Designing a minibinder for an HTH deoR-type domain-containing protein

Target, an HTH deoR-type domain-containing protein: MGPNERRMEIIEVLCKRRQDTMANLAFEFGVSTRTIRNDIDILSLSYPIETIRGRYGGGVKVADGYYLNRKYLKPEQQELLERLRASLSGNDLAVINSILKDFALNY

Starting binder and first baseline: SEEEEIAERLRKEVIRKLKEKSPYISEEDIKRLEGLIEIAENDPKYAIALYKITLRLIEIAAHNQ

Predicted structure:
Amino acid sequence: MGPNERRMEIIEVLCKRRQDTMANLAFEFGVSTRTIRNDIDILSLSYPIETIRGRYGGGVKVADGYYLNRKYLKPEQQELLERLRASLSGNDLAVINSILKDFALNY
Amino acid sequence: SEEEEIAERLRKEVIRKLKEKSPYISEEDIKRLEGLIEIAENDPKYAIALYKITLRLIEIAAHNQ
């Protein structure tokens, strides 16, 4: 399996599982944890991957609500909705917040 | 005005597209889209942009199913 194919499988796995550890990914793909960390660094340039800090060895996750092949608002549309929030209240604010949570990338 | 005419044309297109795509959109998303339409109807300053956002969200909601 080439590096590009491995990286595409990593993002597919993360989108399905939502998170994993570097160690488990290294085990499943038969490579070192250094190789997995490098793959995550490269994928982070194109995908919303976050590092999880903590006492369980740390890990990686994809942003909540992100799925491979899912479509999202354009950046300028997200920015307009974010600005509009400042002038909204009550149910209208709840509608806008709900839309941003589900349809904006990295919200 | 020209902006009001554009906004009304877009509002009609939003309503038509939502009716067309509604079988492929969850009831939760339909309620959110209807909520956004109401916001646009009450905000002349941003109506055109909000209707364009609504058109894109209709496509996204049907696609993401």

All structures and binding effects here are model predictions, and experiments might show otherwise.

Problem: Would the p.Arg32Gln, p.Leu36Ala candidate be expected to bind less well than the baseline?

Solution: Yes, far weaker binding is predicted, and the baseline stays. In the binder's second helix, Arg32 hydrogen-bonds to target Ser98 and forms a salt bridge with Asp102, while Leu36 rests against target Ile99. Glutamine lacks the charge and alanine the reach, so either may contribute, but the candidate has no reliable modelled position.

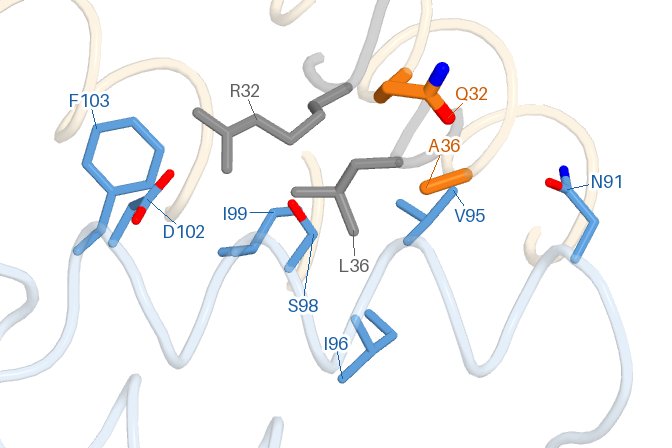
Edits p.Arg32Gln and p.Leu36Ala overlaid on the baseline pose near target Ser98, Ile99 and Asp102, with old side chains gray, new ones orange and target residues blue. Here and below, any dashes link polar atoms that lie close in one sampled model; a bond that most other predictions lack is treated as absent in the text.

Problem: Is the p.Leu36Phe, p.Ile60Glu candidate predicted to bind more strongly?

Solution: No, it is predicted to bind much more weakly and is dropped. Ile60, in the binder's third helix, lies against target Lys71, Tyr72 and Phe103. Glutamate would bring charge to this partly aromatic patch, and phenylalanine may fit poorly beside target Ile99. With the placement uncertain, both ideas remain inferences.

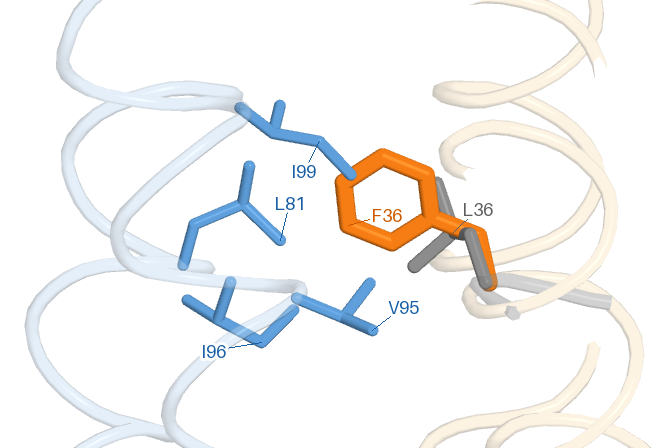
Edit p.Leu36Phe overlaid on the baseline pose near target Val95, Ile96 and Ile99.

Problem: Which better describes the p.Asn42Lys, p.Ile53Thr candidate: a stronger predicted binder than the baseline, or a weaker one?

Solution: A stronger one, as modelled, and it becomes the baseline. In the binder's second helix, Asn42 has no lasting partner, whereas positively charged Lys42 forms a salt bridge with target Asp92. In the third, Thr53 gives up isoleucine's contact with target Leu81 but keeps Gln77, a plausible neighbour for a small polar group. Binder Arg32 also gains target Ile99, and binder Leu50 gains target Leu80. Neither edit can be credited alone.

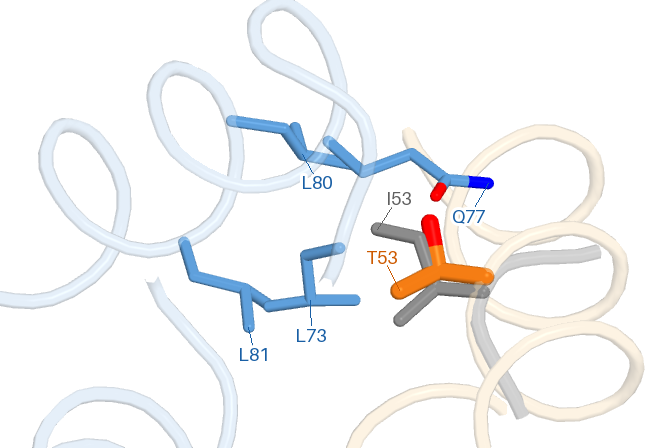
Edit p.Ile53Thr near target Gln77, Leu80 and Leu81.

Problem: Would the p.Ile60Gln, p.Asn64Thr candidate be expected to bind less well than the baseline?

Solution: Yes, much weaker binding is expected, so it is set aside. Binder Ile60 covers target Lys71, Tyr72 and Phe103, and Asn64 touches target Arg70 and hydrogen-bonds to the Lys71 backbone. Neither replacement holds a contact. Binder Arg32 and Leu57 also lose target Ile99, and Arg56 loses Gln77, suggesting that loosening the end of the third helix disturbs the wider interface.

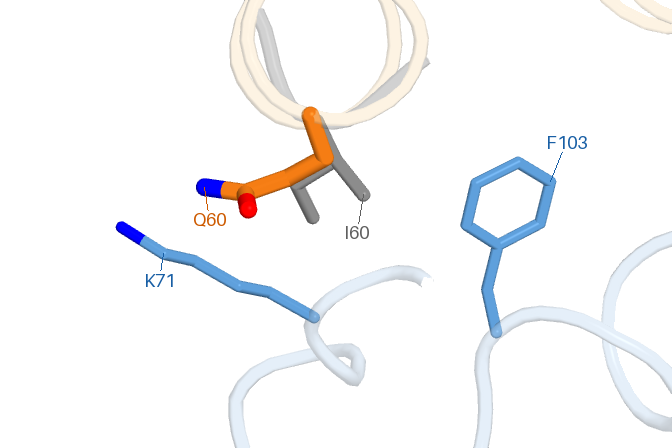
Edit p.Ile60Gln near target Lys71 and Phe103, with the old binder overlaid on the new pose.

Problem: Is the p.Arg32Lys, p.Ile60Arg candidate predicted to bind more strongly?

Solution: No, its predicted binding is far weaker, and the baseline stands. Lysine preserves the charge that binder Arg32 offers target Asp102. Arginine at 60, however, would put a long, positive side chain beside target Lys71 and Phe103. That looks the harsher change, although no dependable complex emerges to confirm it.

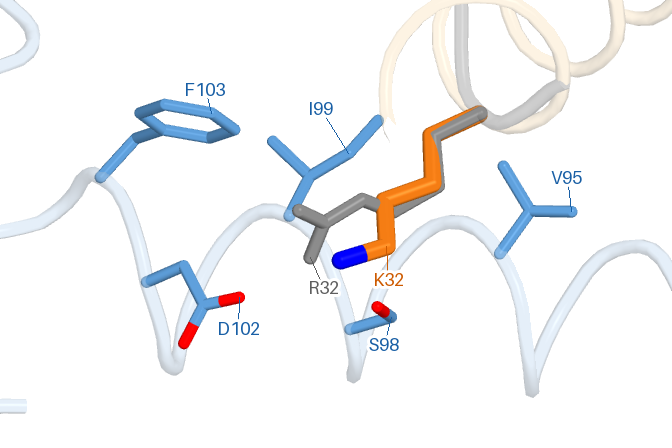
Edit p.Arg32Lys overlaid on the baseline pose near target Ser98, Ile99 and Asp102.

Problem: Which better describes the p.Arg32His, p.Leu57Met candidate: a stronger predicted binder or a weaker one?

Solution: A much weaker predicted binder, which is discarded without a clear bound position. Histidine is shorter than arginine and mostly neutral, so it probably cannot maintain the salt bridge to target Asp102. Leu57, in the binder's third helix, nestles among target Leu73, Ile99 and Phe103, where flexible methionine may fit less snugly.

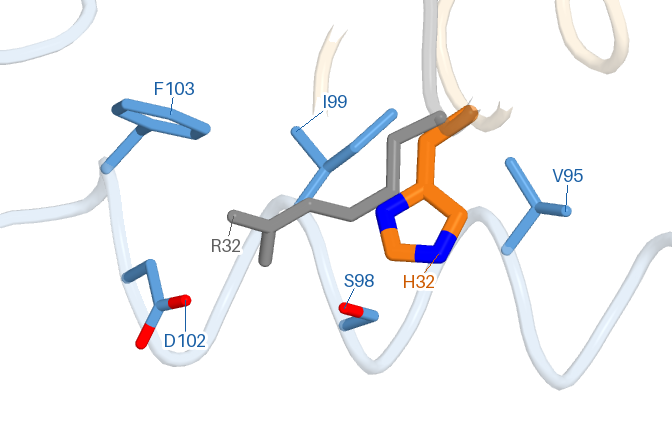
Edit p.Arg32His overlaid on the baseline pose near target Ser98, Ile99 and Asp102.

Problem: Would the p.Ile39Val, p.Thr53Asn candidate be expected to bind less well than the baseline?

Solution: Yes, far weaker binding is predicted, and neither edit is kept. Ile39, in the binder's second helix, meets target Asp92, Val95 and Ile96, and valine would offer them less hydrophobic surface. Asparagine changes the shape and polarity facing target Gln77. The new contacts cannot be modelled reliably, leaving the cause open.

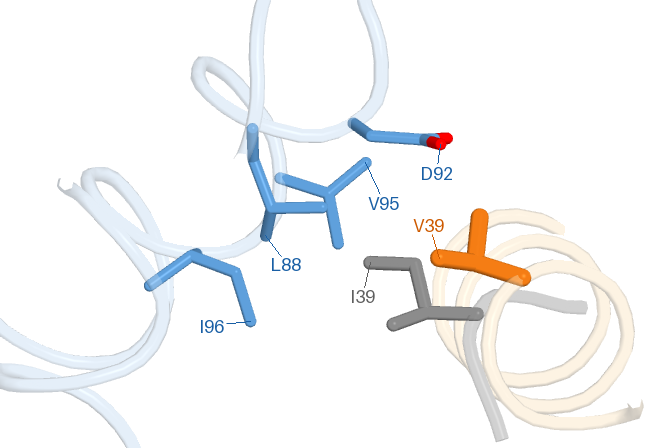
Edit p.Ile39Val overlaid on the baseline pose near target Asp92, Val95 and Ile96.

Problem: Is the p.Lys42Thr, p.Ile60Leu candidate predicted to bind more strongly?

Solution: No, it is computed to be much weaker and is dropped, with its placement unresolved. Threonine removes the charge that pairs binder Lys42 with target Asp92. Leucine stays hydrophobic but branches differently from isoleucine. Since the starting binder docks without Lys42, shape may matter beside target Tyr72 and Phe103.

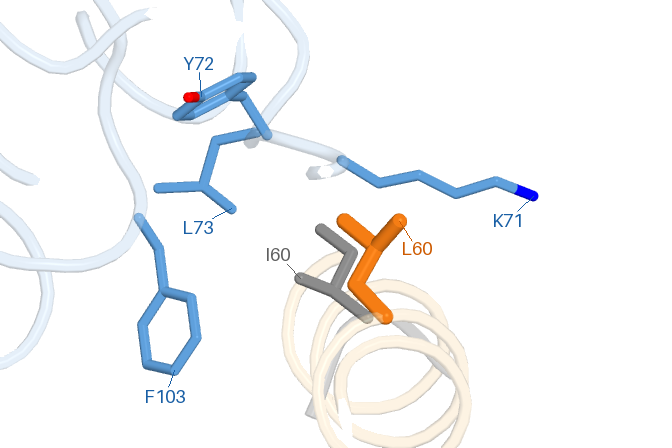
Edit p.Ile60Leu overlaid on the baseline pose near target Lys71, Tyr72 and Phe103.

Problem: Which better describes the p.Asp29Gly, p.Ile39Thr candidate: a stronger predicted binder or a weaker one?

Solution: A far weaker one, as modelled, so the baseline remains. In the binder's second helix, Asp29 touches target Phe103, while glycine makes no lasting contact and tends to destabilize helices. Thr39 meets target Leu84 instead of Asp92, Val95 and Ile96, and the salt bridge from binder Lys42 disappears. The binder seems to shift, and a new salt bridge from its Glu59 to target Lys71 does not appear to compensate.

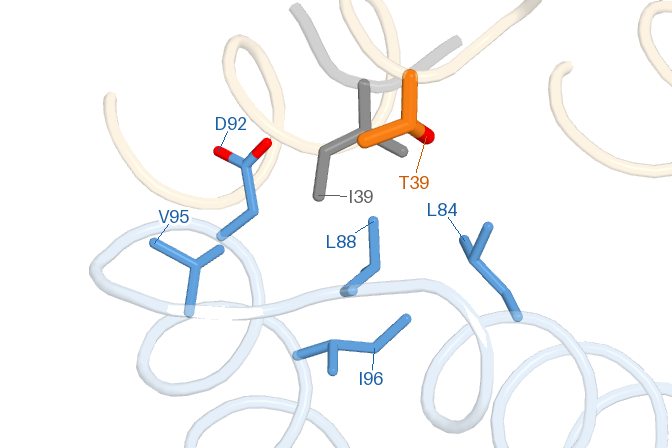
Edit p.Ile39Thr near target Leu84, Asp92, Val95 and Ile96.

Problem: Would the p.Leu36Met, p.Tyr46Phe candidate be expected to bind less well than the baseline?

Solution: Yes, much weaker binding is expected, and it is passed over. Binder Leu36 touches target Ile99, and Tyr46, in the loop before the third helix, leans on target Leu80 and Leu84. Both replacements remain hydrophobic, yet no trustworthy complex results. The old contacts do not explain so large a loss.

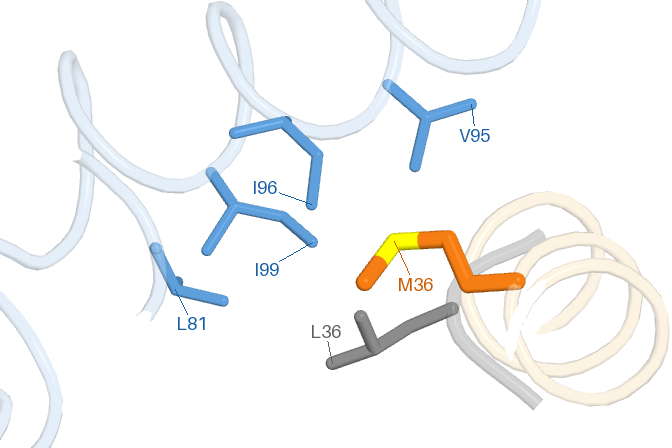
Edit p.Leu36Met overlaid on the baseline pose near target Val95, Ile96 and Ile99.

Problem: Is the p.Arg32Lys, p.Tyr51Phe candidate predicted to bind more strongly?

Solution: Yes, it is predicted to bind more strongly and becomes the baseline. Binder Lys32 still touches target Ser98 and keeps the salt bridge to Asp102, but loses arginine's hydrogen bond to Ser98 and its contact with Ile99. Position 51, in the third helix, has no lasting target contact before or after, so contacts do not explain the gain. Lysine's acceptability here does point to p.Ile60Arg as the likely liability in their earlier pairing.

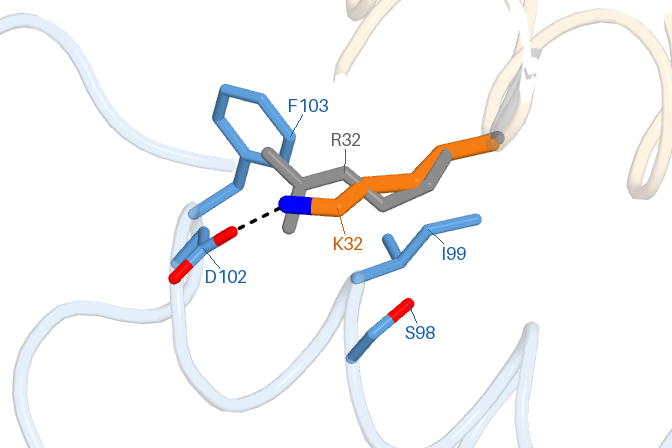
Edit p.Arg32Lys near target Ser98, Ile99 and Asp102.

Problem: Which better describes the p.Val14Ala, p.His63Tyr candidate: a stronger predicted binder or a weaker one?

Solution: A weaker predicted binder, and it is not adopted. Near the binder's end, Tyr63 keeps histidine's contact with target Lys71 but loses its hydrogen bond to the Asn69 backbone, perhaps because the longer side chain misplaces its polar group. Position 14, in the first helix, has no lasting target contact either way, though alanine could affect the binder's own packing.

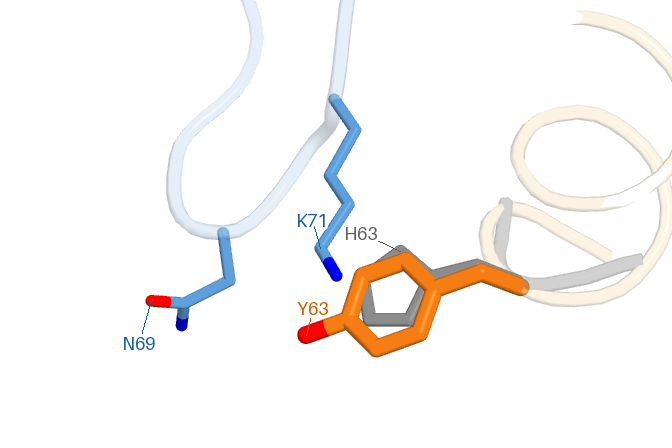
Edit p.His63Tyr near target Asn69 and Lys71.

Problem: Would the p.Ile39Asn, p.His63Glu candidate be expected to bind less well than the baseline?

Solution: Yes, far weaker binding is predicted, and the baseline holds. Asparagine would set a polar amide against target Val95 and Ile96. Glutamate, when charged, cannot donate a hydrogen bond to the target's Asn69 backbone as binder His63 can. Both explanations are tentative because the candidate's placement is uncertain.

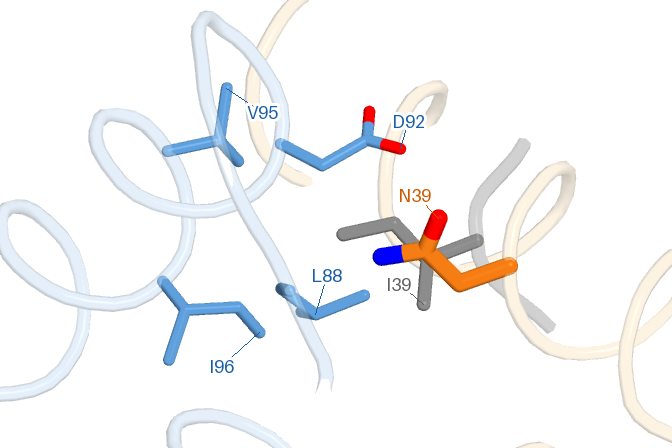
Edit p.Ile39Asn near target Asp92, Val95 and Ile96.

Problem: Is the p.Tyr46Met, p.Leu50Phe candidate predicted to bind more strongly?

Solution: No, its modelled binding is much weaker, and it is set aside. Binder Tyr46 and Leu50 both cover target Leu80 and Leu84. Phe50, early in the third helix, retains these partners, but Met46 only grazes Leu80. Losing tyrosine's broad ring may expose the patch, although phenylalanine's bulk could also contribute.

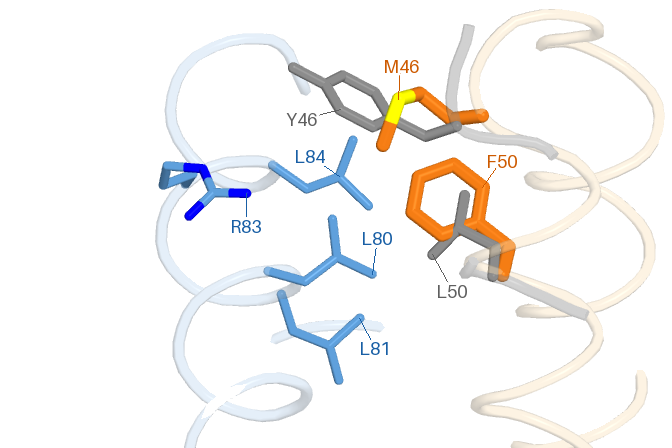
Edits p.Tyr46Met and p.Leu50Phe near target Leu80 and Leu84.

Problem: Which better describes the p.Thr53Tyr, p.Arg56Lys candidate: a stronger predicted binder or a weaker one?

Solution: A far weaker predicted binder, which is dropped with no convincing bound arrangement. Binder Thr53 and Arg56 both touch target Gln77, and Arg56 hydrogen-bonds to the Tyr72 backbone. Tyrosine may crowd a site that accepts threonine or isoleucine, while the shorter lysine may miss that backbone.

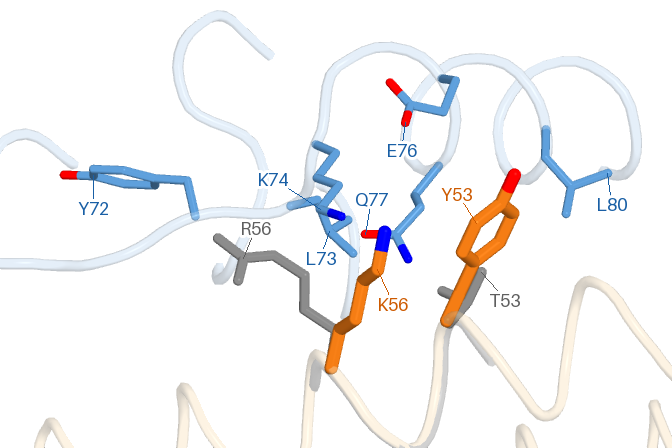
Edits p.Thr53Tyr and p.Arg56Lys overlaid on the baseline pose near target Tyr72 and Gln77.

Problem: Would the p.Tyr46Val, p.Asn64Trp candidate be expected to bind less well than the baseline?

Solution: Yes, much weaker binding is expected, so the baseline stays. Binder Val46 only brushes target Leu80 and Leu84, which tyrosine covers. Trp64 keeps target Arg70 and reaches Phe103 but loses asparagine's hydrogen bond to the Lys71 backbone. Binder His63 also lets go of target Asn69 and Lys71, suggesting that the large ring unsettles this end.

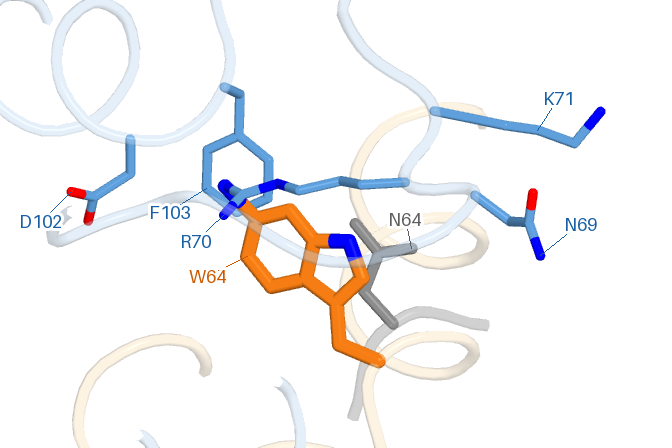
Edit p.Asn64Trp near target Arg70, Lys71 and Phe103.

Problem: Is the p.Asp29Phe, p.Leu50Ile candidate predicted to bind more strongly?

Solution: No, it is predicted to be far weaker and is discarded. Binder Phe29 removes a negative charge near target Asp102 and touches Phe103, which sounds helpful. However, binder Ile50 keeps only target Leu84, losing Leu80, and binder Ala61 loses Phe103. Isoleucine's branching may suit this site poorly, but these changes only partly explain the large drop.

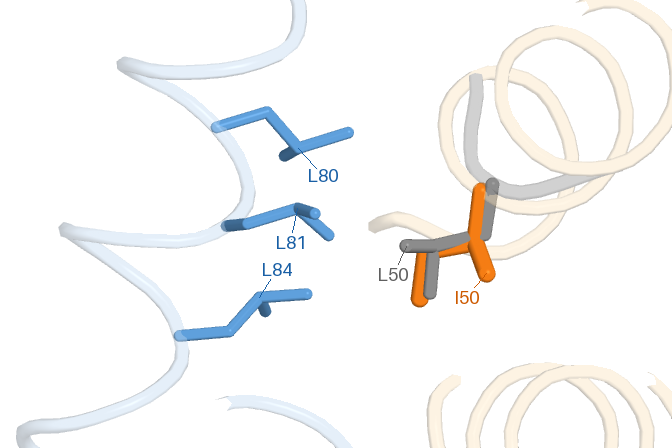
Edit p.Leu50Ile near target Leu80, Leu81 and Leu84.

The best design carries p.Arg32Lys, p.Asn42Lys, p.Tyr51Phe and p.Ile53Thr. It has a confidently modelled interface and is predicted to bind far better than the starting binder.

Final sequence: SEEEEIAERLRKEVIRKLKEKSPYISEEDIKKLEGLIEIAEKDPKYAIALFKTTLRLIEIAAHNQ

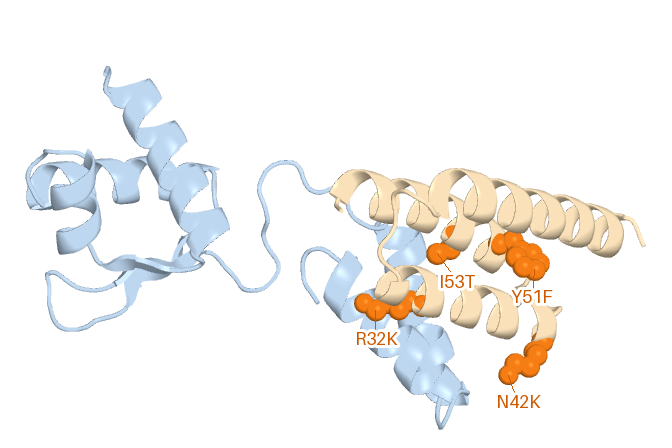
The final complex, with the target pale blue, the binder pale orange and side chains that differ from the start as orange spheres.

For this target, the predictions favor a closely fitted hydrophobic centre. Binder Leu36, Ile39, Leu57 and Ile60 together cover target Leu73, Val95, Ile96, Ile99 and Phe103, while binder Tyr46 and Leu50 cover target Leu80 and Leu84. Around these, they favor positive side chains at binder positions 32 and 42, facing target Asp102 and Asp92, and a compact threonine at 53, facing target Gln77. Binder Arg56, His63 and Asn64 supply hydrogen bonds to the backbone of the target loop from Asn69 to Tyr72.

The predictions argue against polar or charged residues at binder positions 39 and 60, loss of charge at 32, smaller side chains at 46, and large rings at 53, 63 or 64. Even conservative hydrophobic swaps deserve caution. Because every candidate changes a pair of residues, these preferences are inferred from combinations.